# Editing a nanobody against a RelE/ParE family toxin

The target is a type II toxin-antitoxin system RelE/ParE family toxin from Alphaproteobacteria. Its site spans helical residues between R13 and T43, plus strand residues L6 and W8. All structures and binding outcomes here are computed, and none is measured.

Target: MAKSRLEWREAARADLLAIVDYISDDNPDAALALLDDVEAKATQLVDNPKMYQAGRVAGTREMLVRKSYIVVYAEDARAVTILRVLHAAQMWPR

Starting nanobody: QVQLVETGGGLVQPGGSLRLSCTASGFTLSDYSATWYRQAPGKQRELVAVIARGGGFENYTDSVRGRFTISRDNTKNMVYLQMNSLKPEDTAVYYCNVRRAGSWGQGTQVTVSS

Modelled complex:
Amino acid sequence: MAKSRLEWREAARADLLAIVDYISDDNPDAALALLDDVEAKATQLVDNPKMYQAGRVAGTREMLVRKSYIVVYAEDARAVTILRVLHAAQMWPR
Amino acid sequence: QVQLVETGGGLVQPGGSLRLSCTASGFTLSDYSATWYRQAPGKQRELVAVIARGGGFENYTDSVRGRFTISRDNTKNMVYLQMNSLKPEDTAVYYCNVRRAGSWGQGTQVTVSS
């Protein structure tokens, strides 16, 4: 039986691009390494969607990537949805 | 030996199309995410497009969104950038980057001129 899908909210896609673009100014290889790590960890959530603790916002969970990036996601029977990708110092949900 | 080679550039009129190719040798491209960058004379290199190694995620800067498409063909060990509706502002040397490569290639020149 197929497990739920991995989906990326447009805000999360924009977040990740902005982070990759920012890091790429100084270190393109580090930017790609982060993208690879985020994608790999997000993909693992399909198989284990409740792996991380509940997040700041009801109905979300937060996955830490490296020491400083937080992937905010929600899960249900249909999908794991990546909602945001934030630097740990960012103000969110605002 | 590990190499990335960019090809497909050229001179084209505004509104035209080009397809850039990035060919990898000495390693398997499908194991890595890839990006296209471009650099115009006197300007800083800028990100154009990114594609994840799994092929399920791709994104573009606002200036090219809807006009450019990044893709990969893992059986040919290649990454592509399809460029449509080209504008003079797209004139630059285009580079692909993959973490495993370790260095930039020579790039491929795209010139959009009426």

Numbering is sequential along each chain. Residues belong to the nanobody unless marked as the target's. Each mutant is compared with the parent sequence, the best design so far.

## 1. G56T/R100N

Problem: Neither G56 (CDR2) nor R100 (CDR3) holds a steady target contact. Would G56T/R100N be expected to raise or lower binding?

Solution: Raise it greatly, the prediction says, and both edits carry forward. T56 packs on target L6 and E39 and hydrogen-bonds to target W8 and E39 through backbone and side chain. N100's backbone bonds to target D29. Threonine plausibly anchors CDR2, though the edits share the credit.

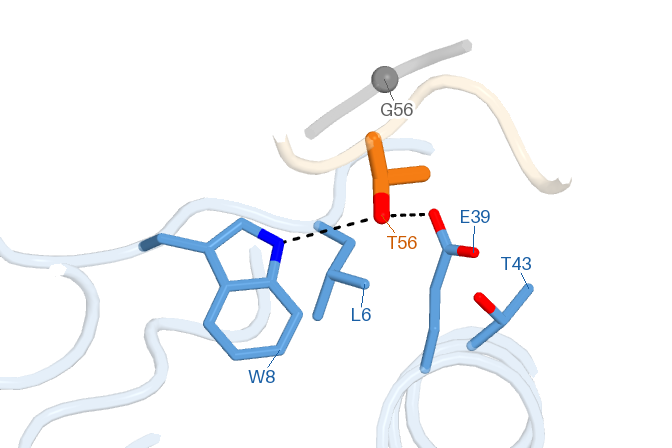
G56T, old residue gray and new orange, beside target L6, W8, E39 and T43 in blue. In every panel, a dashed line is a polar contact in that particular model; the text follows the consensus of the predictions, so the two can differ.

## 2. G54L/E58I

Problem: In CDR2, the backbones of G54 and E58 bond to target E39 and R13, respectively. How does predicted binding shift, if at all, with G54L/E58I?

Solution: Predicted binding shifts upward, and this becomes the parent sequence. Both bonds persist, and L54 packs against target E39. Added packing may help, as may shedding a negative charge near an acidic surface.

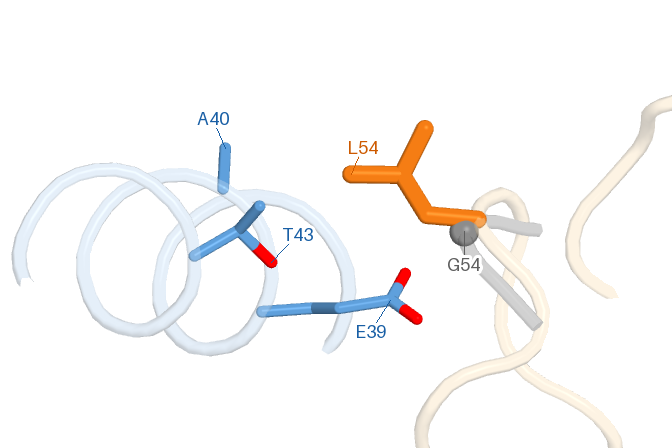
G54L beside target E39, A40 and T43.

## 3. T56G/N100R

Problem: T56 touches target L6, W8 and E39, while N100 bonds to target D29. Is the binder improved by T56G/N100R?

Solution: It appears not; predicted binding worsens sharply. G56 keeps only backbone bonds, and R100 has no steady contact. This reversal supports the first pair's value without separating its members.

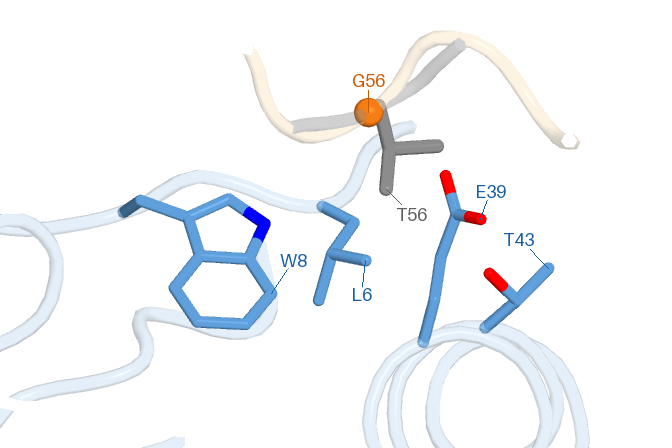
T56G beside target L6, W8 and E39.

## 4. S30N/R53G/I58Y

Problem: S30 (CDR1) has no steady contact, while the backbones of R53 and I58 (CDR2) bond to target E39 and R13, respectively. What is the expected outcome of S30N/R53G/I58Y?

Solution: Improved binding is predicted, and all three edits carry forward. G53's backbone bonds to target D36 and E39, and L54 reaches target T43. N30 and Y58 add no contacts, so glycine may be letting the loop settle closer.

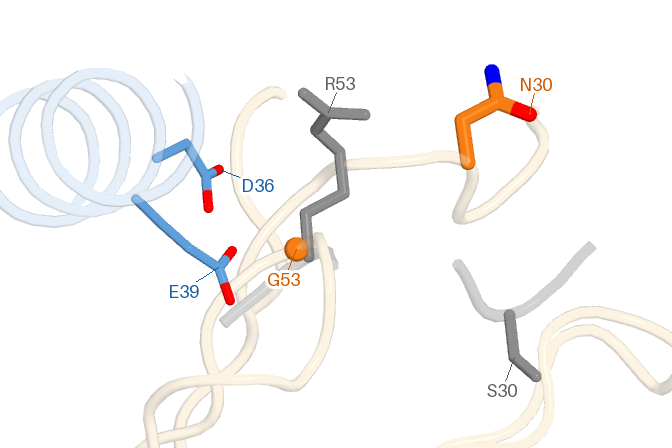
R53G and S30N with target D36 and E39.

## 5. G53S/G55E

Problem: In CDR2, both glycine backbones bond to target E39, and G53's also to target D36. After G53S/G55E, how well is the binder expected to bind?

Solution: Less well than the parent sequence, by prediction. S53 adds a bond to target D36, but N100 loses target D29. Side chains may strain this turn, or target E39 may repel E55.

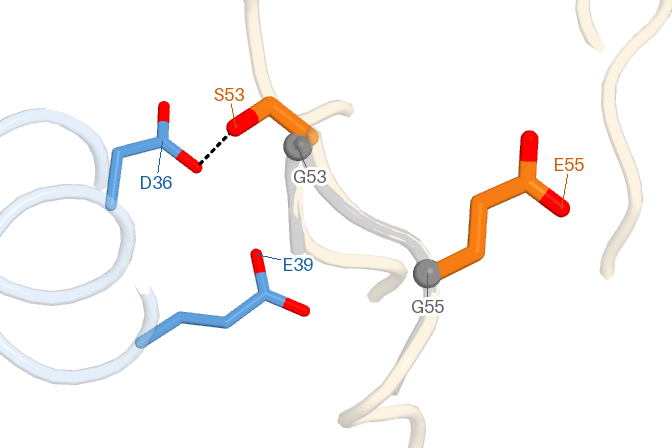
G53S and G55E with target D36 and E39.

## 6. A52R/V98I

Problem: A52 (CDR2) packs against target L35 and E39, and V98 (CDR3) only grazes target D29 and L32. Is A52R/V98I predicted to raise or lower binding?

Solution: Lower it greatly, according to the model. No reliable complex emerges, so contacts cannot explain why, but arginine may not fit alanine's space.

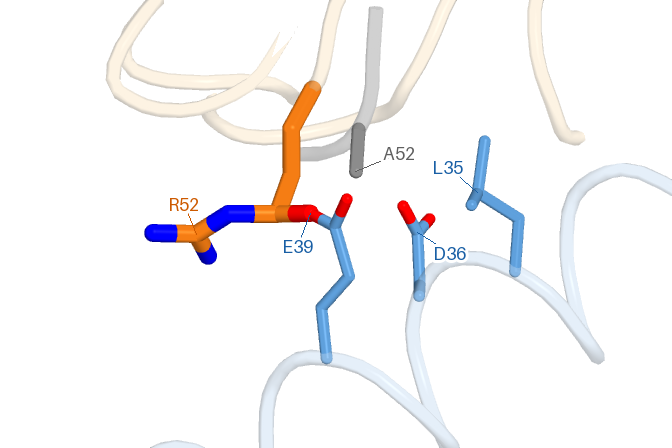
A52R beside target L35, D36 and E39.

## 7. D31G/S33G

Problem: In CDR1, D31 brushes target D36, while S33 touches target L32, L35 and D36. How does computed binding respond to D31G/S33G?

Solution: Predicted binding barely shifts, and the parent sequence stays. G33 keeps only a backbone bond to target D36. Serine's side chain seems dispensable, unless removing D31's charge compensates.

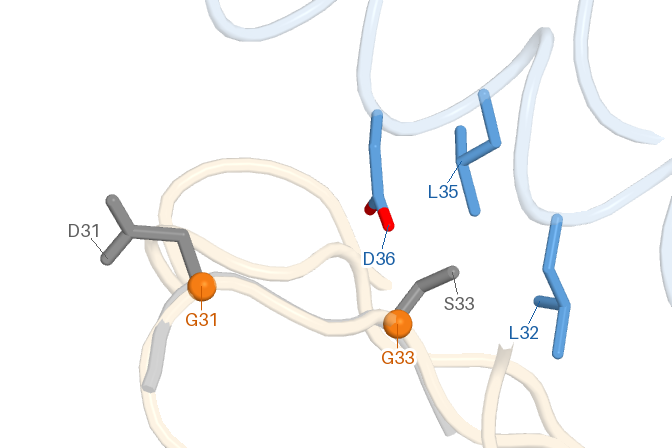
S33G and D31G with target L32, L35 and D36.

## 8. T56V/R99G

Problem: T56 bonds to target W8 and E39. R99 (CDR3) packs on target L32 and A33 and forms a salt bridge with target D36. Does T56V/R99G improve the binder?

Solution: It appears not; predicted binding falls steeply. Valine, shaped like threonine but lacking its hydroxyl, loses target L6 and W8. G99 loses the salt bridge and nearly all packing. Either loss could be responsible.

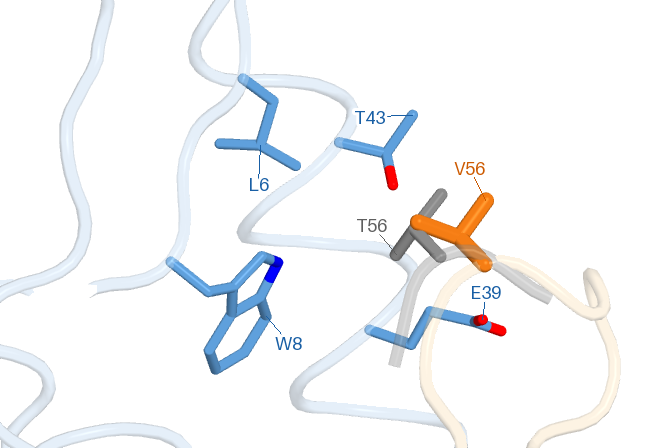
T56V beside target L6, W8 and E39.

## 9. G53R/N100R

Problem: G53's backbone bonds to target D36 and E39, and N100's to target D29. What outcome is expected from G53R/N100R?

Solution: Diminished binding is predicted. The backbone bonds to target D36 and D29 disappear, and neither arginine forms a salt bridge. Positive charge alone seems insufficient on this acidic helix.

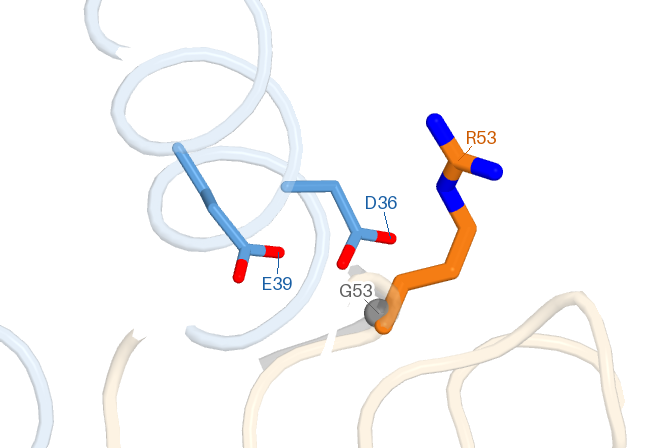
G53R beside target D36 and E39.

## 10. F57W/N59Q

Problem: In CDR2, F57 packs against target W8, R13, L16 and L35. N59 touches target L17 and bonds to target R13's backbone. How well is F57W/N59Q expected to bind?

Solution: About as well as before, by prediction, so the parent sequence stays. W57 additionally reaches target L17, while Q59 loses the hydrogen bond. The two effects may cancel.

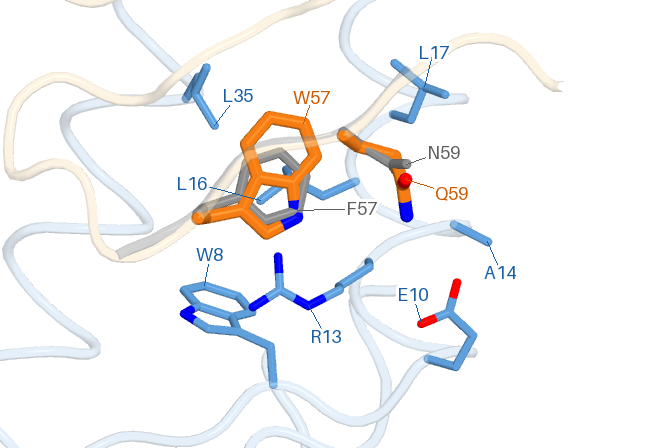
F57W and N59Q with target W8, R13, L16, L17 and L35.

## 11. S33F/T56Y

Problem: S33 sits against target L32, L35 and D36, and T56 against target L6, W8 and E39. Would S33F/T56Y be expected to raise or lower binding?

Solution: Lower it severely, the model suggests. With no dependable complex to inspect, crowding by either aromatic ring is only an inference.

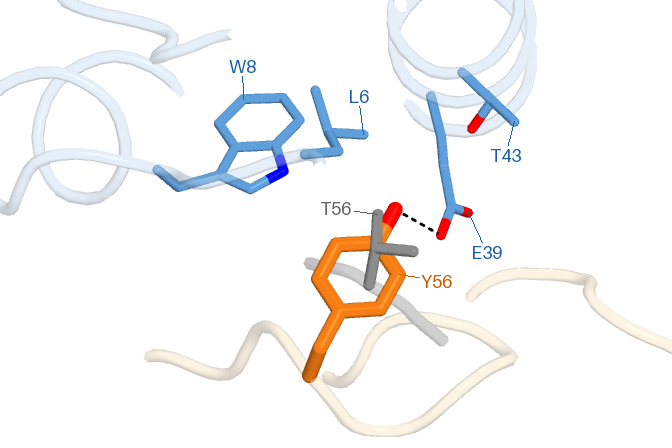
T56Y beside target L6, W8 and E39.

## 12. L54K/R99V

Problem: L54 packs on target E39 and T43, and R99 pairs with target D36. Which way, if any, does L54K/R99V shift modelled binding?

Solution: Downward, in the prediction. K54 retains leucine's contacts, but V99 keeps only target L32, and several hydrogen bonds elsewhere vanish. The missing salt bridge is a likely contributor.

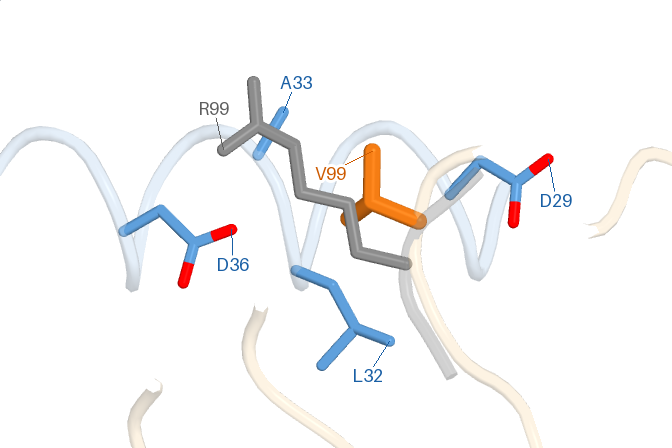
R99V beside target L32, A33 and D36.

## 13. D31G/S33G/N100G

Problem: D31 skims target D36, S33 touches target L32, L35 and D36, and N100 bonds to target D29. Is the binder improved by D31G/S33G/N100G?

Solution: It appears not; predicted binding is about unchanged, and the parent sequence stays. G100 preserves the backbone bond. Comparison with mutant 7 suggests that asparagine's side chain contributes little.

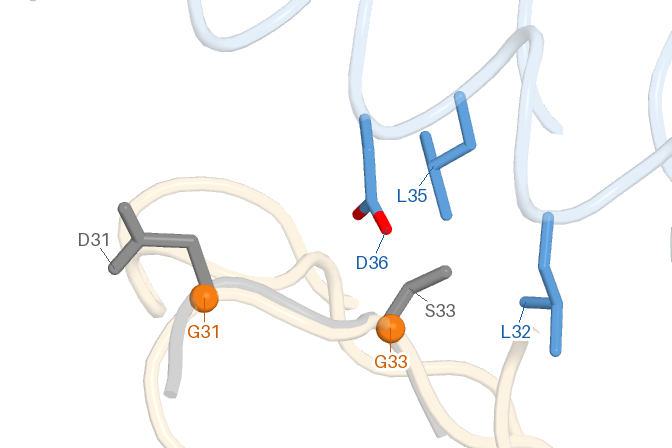
S33G and D31G with target L32, L35 and D36.

## 14. G53T/T56H

Problem: G53 bonds to target D36 and E39, and T56 engages target L6, W8 and E39. What is the expected outcome of G53T/T56H?

Solution: Weaker binding is predicted. T53 adds a bond to target D36, but H56 loses target L6 and W8, and S33 loses hydrogen bonds. Histidine seems unable to copy threonine's geometry, though T53 may also hurt.

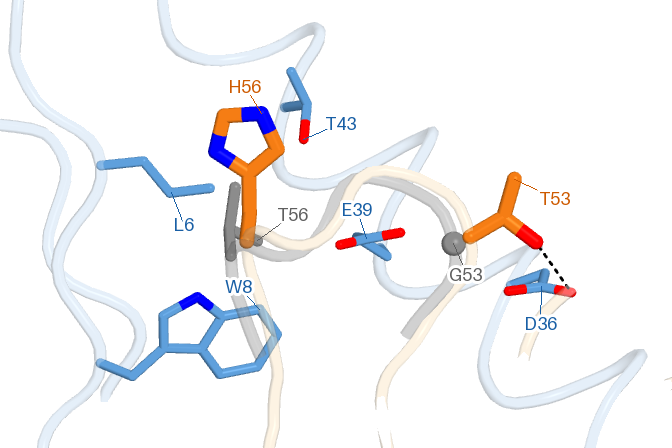
T56H and G53T with target L6, W8, D36 and E39.

## 15. S33N/A52R/R99H

Problem: S33 and R99 both engage target L32 and D36, while A52 rests on target L35 and E39. After S33N/A52R/R99H, how well is the binder expected to bind?

Solution: Far less well, by prediction, with no trustworthy complex to explain it. A52R recurs from mutant 6, making it a suspect without isolating it.

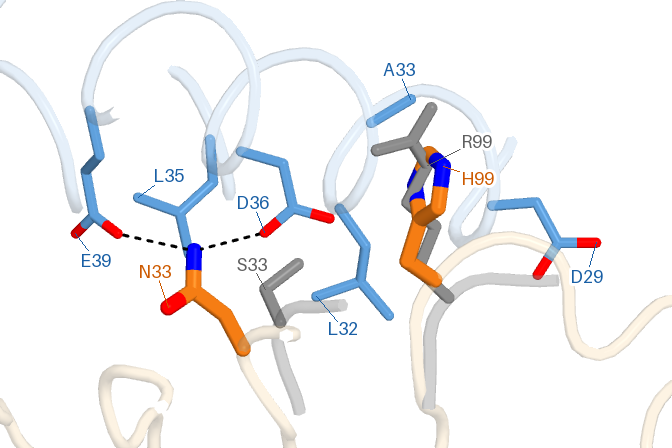
R99H and S33N with target L32, A33, L35 and D36.

## 16. D31M/G53R/N59F

Problem: D31 grazes target D36, G53 bonds to target D36 and E39, and N59 contacts target R13 and L17. Is D31M/G53R/N59F predicted to raise or lower binding?

Solution: Lower it greatly, the prediction indicates. M31 has no steady contact, F59 cannot bond to target R13, and T56 loses its side-chain bond to target W8. R53 keeps glycine's bonds, but its bulk may displace neighbors.

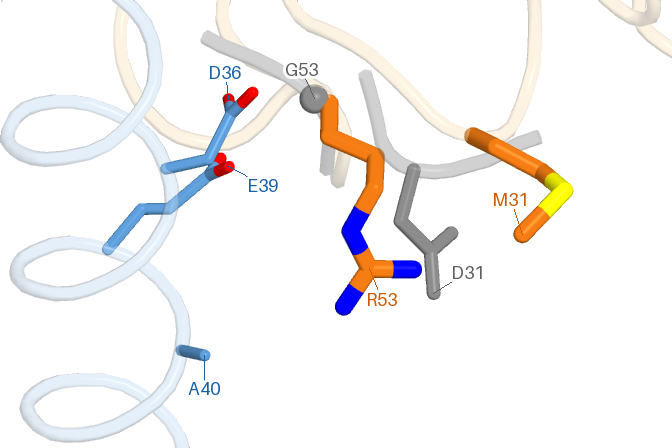
G53R and D31M with target D36, E39 and A40.

## What this target wants

Mutant 4 is the best design, predicted to bind far better than the start. It carries S30N/R53G/G54L/G56T/E58Y/R100N.

Sequence: QVQLVETGGGLVQPGGSLRLSCTASGFTLNDYSATWYRQAPGKQRELVAVIAGLGTFYNYTDSVRGRFTISRDNTKNMVYLQMNSLKPEDTAVYYCNVRNAGSWGQGTQVTVSS

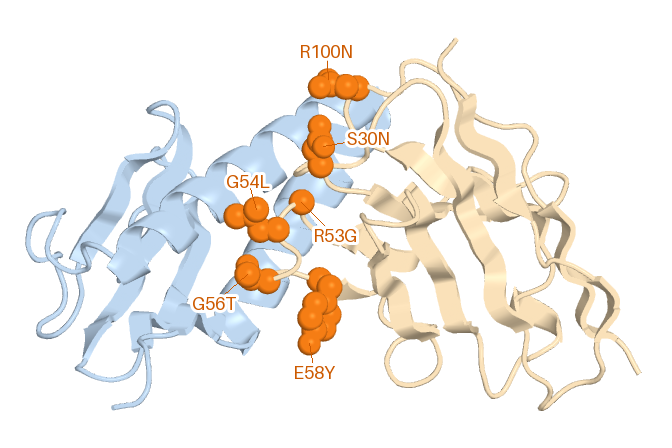
The final complex, target pale blue and binder pale orange, with side chains that differ from the start as orange spheres.

The predictions favor a CDR2 whose backbone gathers around target E39: small A52, glycine at 53 and 55, and leucine packing at 54. They favor threonine at 56, with its hydroxyl near target W8, an aromatic at 57 against target W8, L16 and L35, and a polar amide at 59.

Elsewhere, they favor R99 pairing with target D36, serine or glycine at 33, and asparagine or glycine at 100 for the backbone bond to target D29. Framework Y37, L47 and W104 touch target S24, D21 and P28, respectively, but remain untested.

The predictions discourage bulk at 33, 52, 53 and 56, glutamate at 55, arginine at 100, and loss of R99. Because every mutant combines edits, these preferences remain inferences.